Scientist: What surface does this nanobody cover on its target, a bacterial winged helix DNA-binding domain-containing protein? Here are both chains, numbered sequentially, not by an antibody scheme.

Target: MGTGAVVSHPRHRLDARIHTPVRFSLMAALAATGEAEFKVLRETLEVSESLLSQHVRVLDEAGYVHVRKGYVGKRPRTWLSLTRAGTDAFEEHCEALRVISTTPVGALNEPASEPQGPVPASCDSA

Starting nanobody: EVQLVESGGGVVQPGRSLRLSCAASGFTISDYLMHWVRQAPGKGLEWIGNITANGNTDYNPSLKSLVTISRDDSTNTLYLQMNSLRAEDTAIYYCARRGSSFFEDDDNPFAHLSWGKGTLVTVSS

Co-folded model of the target and the binder:
């Protein structure tokens, strides 16, 4: 039978731009904090400046982060935050992870169970 | 090599609709923020809108009701749908790929974009 609804495996909803330990952690930190300074993110995530820069570049190219540059005194400073698209992508990625982690083998193609009525089912009729 | 090739331009009458295409090669279009930009004769560049890697769109507020950006990942192609065309929409239309300028001091918002050659749209009665 070549017809009927086919539910794609939830791994296809994972976002390759997010699905590395550092980039996931970076986006999670921004989602929780809002805006954060690059230096603070580097220290919190325990990565080198060059490695963090490479990961930020991937997210910037994807349109997931907003980069704000400025100065504190004479020193240049950089702040990061999620764009709306970045927030949406992170939330979808997290939901896909949740579904992957909780879905038994073979469950994806089963029809949804009909909802129970407004009252609980009774066992006494058995 | 990164290439962007716009098509679908031409002469159209006011009030009509037109769909432009941008065929991308050398990269996966869904990994990048993609833009449409136009330049009317004798004018500067005008940003039309963008589509992010996950498909979210954002538009120049003055054009938002007239344009729609979409993407077909299976053909690696970006689209611009334009409706209710006016003579003032006469321009060369470009698609552009976002590059990163994260650590470069560059005030030009159009710097580090990879550009197509453009397609001319002329709206004339």
């Amino acid at each position: 039978m070549g017809t009927g609804a086919v539910v794609s495996h939830p791994r296809h909803r994972l976002d390759a731009r997010i699905h590395t330990p550092v980039r996931f952690s970076l986006m999670a930190a921004l989602a929780a904090t809002g805006e954060a300074e690059f230096k603070v993110l580097r220290e919190t995530l325990e990565v080198s400046e060059s490695l963090l820069s490479q990961h930020v570049r991937v997210l910037d190219e994807a349109g997931y982060v907003h980069v704000r540059k400025g100065y504190v005194g004479k020193r240049p400073r950089t702040w990061l935050s999620l764009t709306r698209a970045g927030t949406d992508a992170f939330e979808e990625h997290c939901e896909a992870l949740r579904v992957i982690s909780t879905t038994p083998v073979g469950a994806l193609n089963e029809p949804a169970s009909e909802p129970q009525g407004p009252v609980p089912a009774s066992c006494d009729s058995a | 090599e990164v290439q962007l090739v716009e098509s679908g331009g031409g002469v159209v009458q006011p009030g009509r609709s037109l769909r432009l295409s941008c065929a991308a090669s050398g990269f996966t279009i869904s990994d990048y923020l993609m833009h449409w930009v136009r330049q009317a004769p004798g004018k500067g560049l005008e940003w039309i809108g963008n589509i992010t890697a996950n498909g979210n769109t954002d538009y120049n507020p003055s054009l938002k009701s007239l344009v729609t950006i979409s993407r077909d990942d299976s053909t690696n192609t970006l689209y611009l749908q334009m409706n209710s065309l006016r003579a003032e929409d006469t321009a060369i239309y470009y698609c552009a790929r976002r590059g990163s300028s994260f650590f470069e001091d560059d005030d030009n918002p159009f710097a580090h974009l990879s550009w197509g050659k453009g397609t001319l749209v002329t709206v004339s009665s």

Colleague: It covers a mostly helical face, with adjoining strand and loop residues. All the structures and binding effects we discuss are computed, not measured. Each round mutates the template, meaning the best binder so far.

Scientist: What does F102Q in CDR3 do?

Colleague: Predicted affinity is lower. The phenylalanine rests against target F38, S53, V56, V67 and T78, while its backbone hydrogen-bonds to target K69. Glutamine yields no reliable binding arrangement, perhaps because a polar amide suits this largely nonpolar patch poorly.

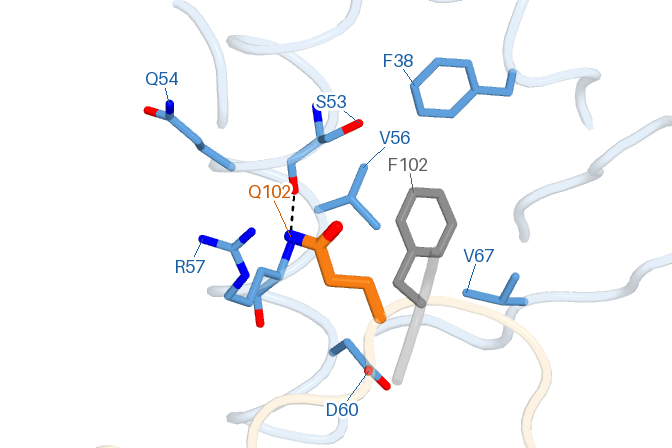
F102Q, with the old side chain gray, the new one orange, and target residues including F38, V56 and V67 blue. Dashes in these pictures mark polar contacts in a single prediction; a bond that most other predictions lack is treated as absent in the text.

Scientist: And G99V, in the same loop?

Colleague: It is computed to be favorable and joins the template. Both residues only graze target E61, but the backbone of neighboring binder S100 gains a hydrogen bond to it. Valine may help by restricting a loop that glycine leaves flexible.

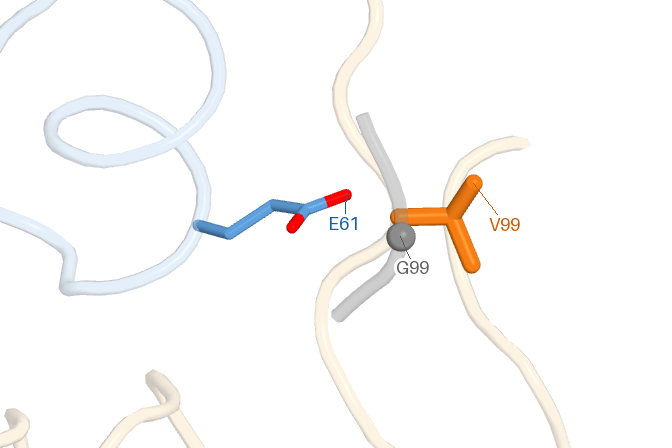
G99V beside target E61.

Scientist: How does A53P fare in CDR2?

Colleague: Predicted affinity is far lower. Alanine nestles against target R17, A62 and Y64, sharing a backbone hydrogen bond with A62. Proline lacks a backbone NH and constrains the loop, which this particular template may not accommodate, though the variant's placement is too uncertain to tell.

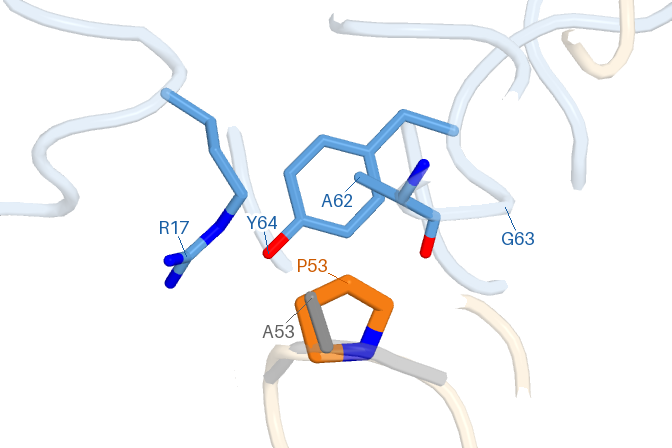
A53P overlaid on the template's pose, near target R17, A62 and Y64.

Scientist: What about F102Q now that the binder carries V99?

Colleague: It is computed to be strongly unfavorable, again without a dependable model of the complex. The valine evidently cannot compensate for replacing the ring with a polar group.

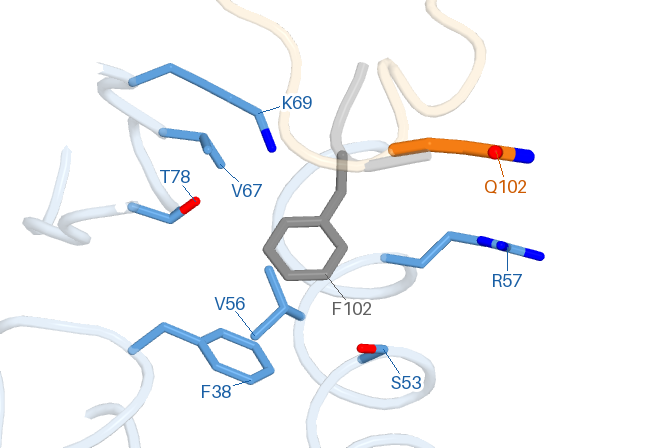
F102Q among target F38, V56, V67 and T78.

Scientist: What happens with R98K in CDR3?

Colleague: Predicted affinity is much lower. Arginine lies against target D60 and E61 and forms a salt bridge with D60. The lysine variant cannot be placed reliably, suggesting that charge alone is insufficient and that arginine's reach or flat guanidinium group matters.

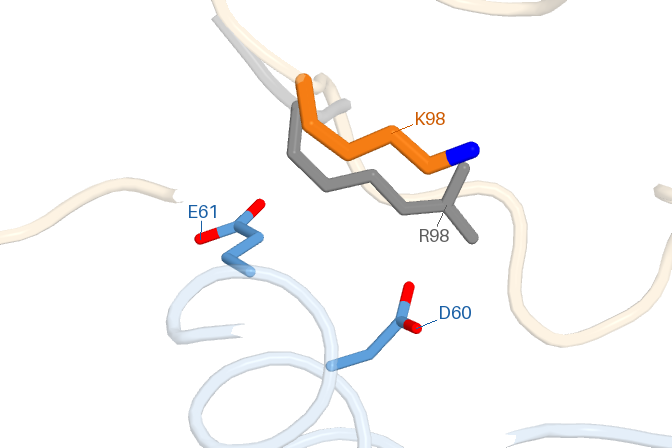
R98K beside target D60 and E61.

Scientist: And N54W in CDR2?

Colleague: That mutation is computed to be highly unfavorable. Asparagine touches target Y64 and A89, and its backbone hydrogen-bonds to Y64. No trustworthy pose emerges with tryptophan, whose large rings may fit badly where a small polar group sits.

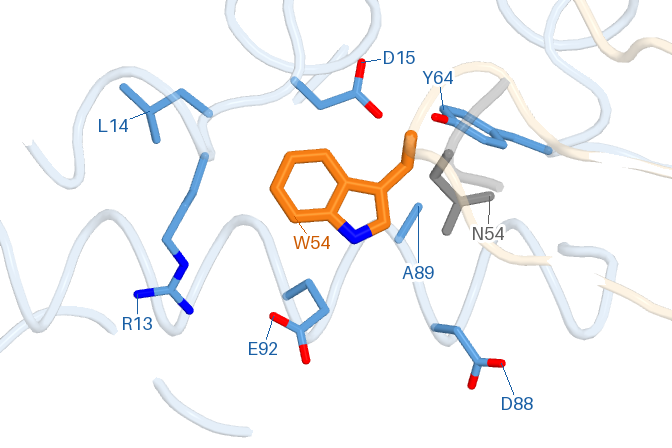
N54W near target Y64, D88 and A89.

Scientist: How about L33I in CDR1?

Colleague: It gives far lower predicted affinity. Leucine contacts target G63 and shares a backbone hydrogen bond with target E61. Isoleucine branches closer to the backbone and might disturb that close approach, but there is no reliable structure to confirm it.

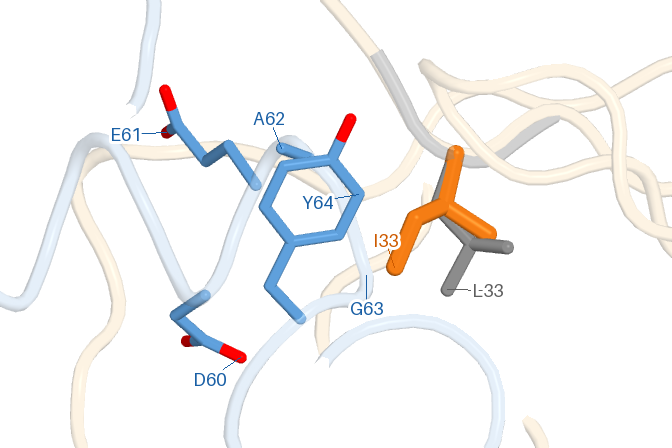
L33I overlaid on the template's pose, near target E61 and G63.

Scientist: What does F102L do?

Colleague: Predicted affinity is higher, so the template now carries G99V+F102L. Leucine keeps the contacts with target S53, V56 and V67 and the backbone bond to K69, while giving up F38 and T78. The patch appears to prefer a nonpolar side chain without requiring a ring.

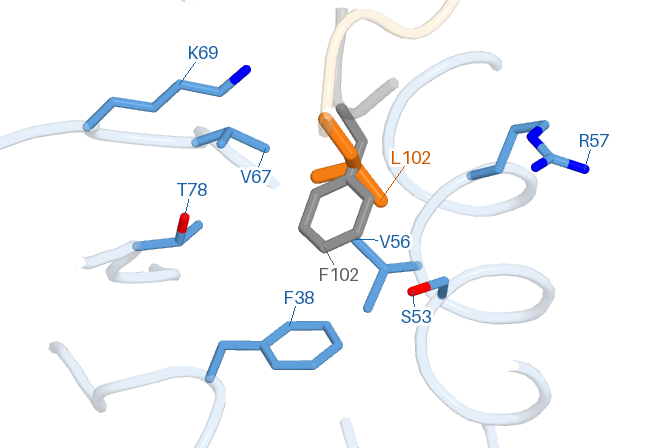
F102L among target F38, S53, V56 and V67.

Scientist: And A53P on this template?

Colleague: Predicted affinity is about unchanged, and alanine stays. Proline touches the same target residues but loses the backbone bond to A62. Nearby contacts shift, with binder T52 moving from target A85 to Y64. Only F102L separates this from the earlier proline round, so the effect seems to depend on background, for reasons the contacts leave unclear.

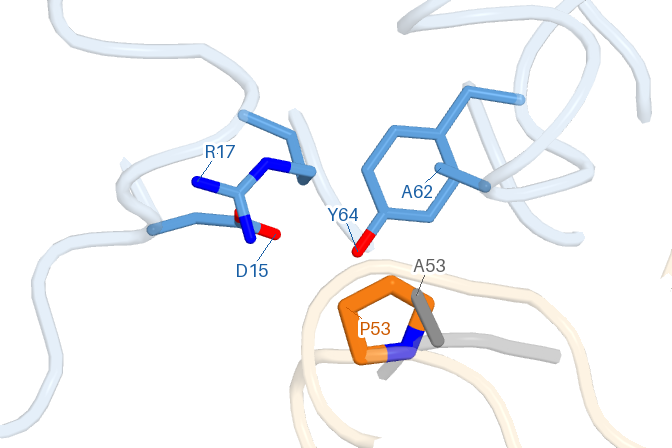
A53P beside target R17, A62 and Y64.

Scientist: What comes of L102Y?

Colleague: It is computed to be very unfavorable. Tyrosine retains target S53 and the backbone bond to K69, but trades V56 and V67 for F38 and T78. Since phenylalanine reaches both valines, the added hydroxyl may be what displaces the ring.

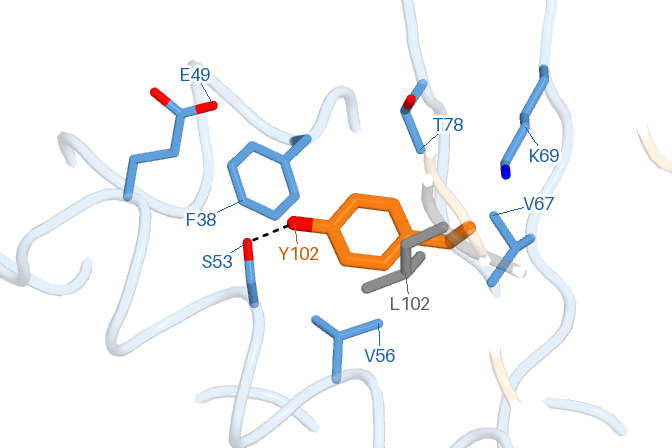
L102Y among target F38, V56, V67 and T78.

Scientist: How does S100R fare in CDR3?

Colleague: Much lower affinity is predicted. Serine sits against target R57, D60 and E61, hydrogen-bonding to D60. Arginine makes a salt bridge there and reaches target V67, but binder L102 loses both target valines and binder S101 loses its backbone bond to target K69. The extra bulk probably costs its neighbors more than it contributes.

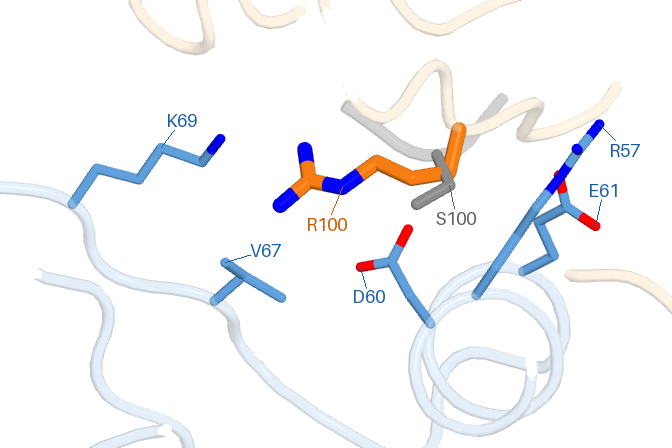
S100R near target R57, D60, E61 and V67.

Scientist: And V99R next door?

Colleague: It is computed to be roughly neutral, so valine remains. Arginine also only brushes target E61, forming no salt bridge despite the opposite charge. Contacts shift elsewhere, but this side chain seems to contribute little directly.

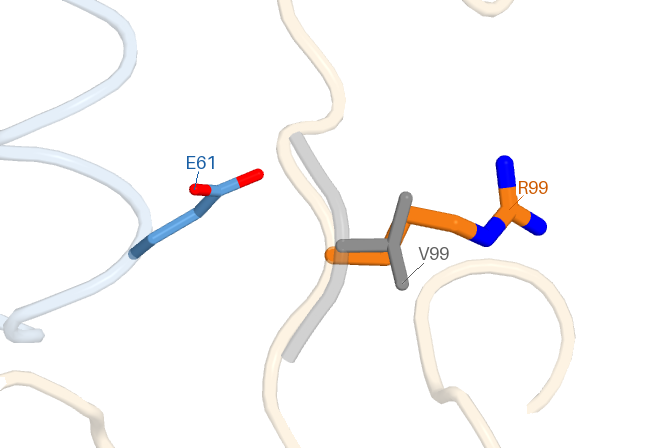
V99R beside target E61.

Scientist: What about N54V in CDR2?

Colleague: Predicted affinity is far lower. Valine still touches target Y64 and A89, but the hydrogen bonds to Y64 and the backbone of target A85 disappear. Together with tryptophan, this suggests a preference for asparagine's shape and polarity, without proving either bond essential.

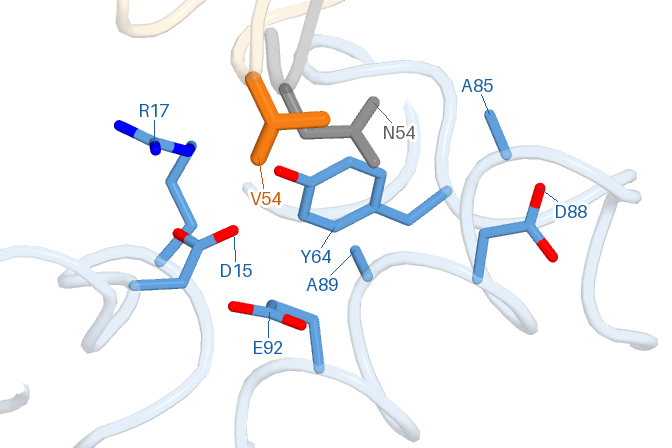
N54V near target Y64, A85 and A89.

Scientist: And N56S, further along that loop?

Colleague: There is essentially no change in predicted affinity, and the template keeps asparagine. Serine loses the hydrogen bond to target D88 and scarcely reaches A85. Binder N54 also loses its bond to target A85, so these interactions appear dispensable.

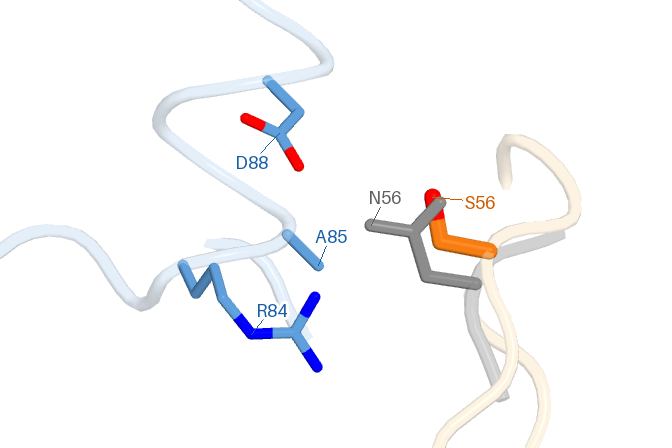
N56S beside target R84, A85 and D88.

Scientist: What does E104S do in CDR3?

Colleague: It is computed to be favorable and enters the template. Either residue bonds to target K69 through its backbone. Binder D31 gains packing against target R17 and binder S101 a backbone bond to target D60, while binder N54 loses its bond to target A85 and binder L102 leaves target V67. The neutral N56S round shows those same shifts, so they don't explain the gain.

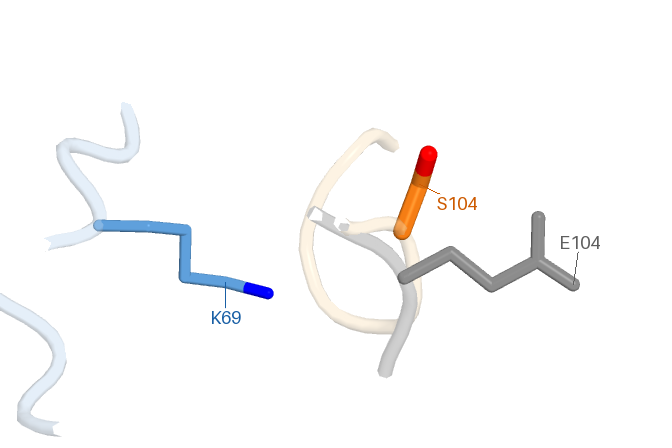
E104S beside target K69.

Scientist: How about S100I?

Colleague: Predicted affinity is much lower, and the complex cannot be modelled with confidence. Isoleucine has no hydroxyl to replace serine's bond to target D60. As with arginine, a larger side chain may crowd this spot.

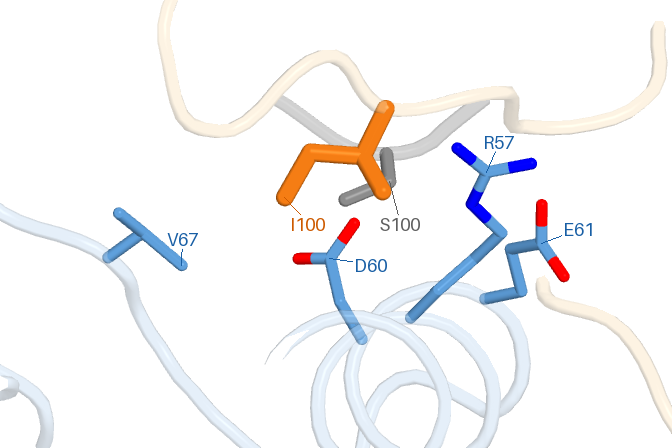
S100I near target R57, D60, E61 and V67.

Scientist: Which design ranks best overall?

Colleague: G99V+F102L+E104S, with far higher predicted affinity than the start and a confidently modelled interface.

Its sequence is: EVQLVESGGGVVQPGRSLRLSCAASGFTISDYLMHWVRQAPGKGLEWIGNITANGNTDYNPSLKSLVTISRDDSTNTLYLQMNSLRAEDTAIYYCARRVSSLFSDDDNPFAHLSWGKGTLVTVSS

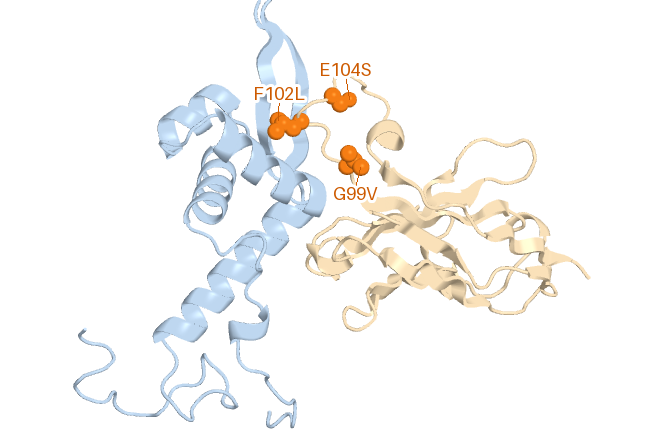
The whole complex, with the target pale blue, the binder pale orange, and the G99V+F102L+E104S side chains as orange spheres.

Scientist: So what does this target want from a binder?

Colleague: The predictions favor a close fit around target D60 and E61, supplied by the binder's arginine at 98, small polar serine at 100 and leucine at 33. Binder position 102 does best with leucine against the nonpolar patch around target F38 and V56. Near target Y64, the binder favors asparagine at 54, with alanine the safer choice at 53. Salt bridges from binder D31 and D58 to target R17 and R84, respectively, are modelled but untested by mutation.

In the binder, valine is preferred to glycine at 99 and serine to glutamate at 104, while arginine at 99 and serine at 56 are tolerated. The predictions argue against glutamine or tyrosine at 102, bulk at 100, hydrophobic replacements at 54, and even the conservative swaps R98K and L33I.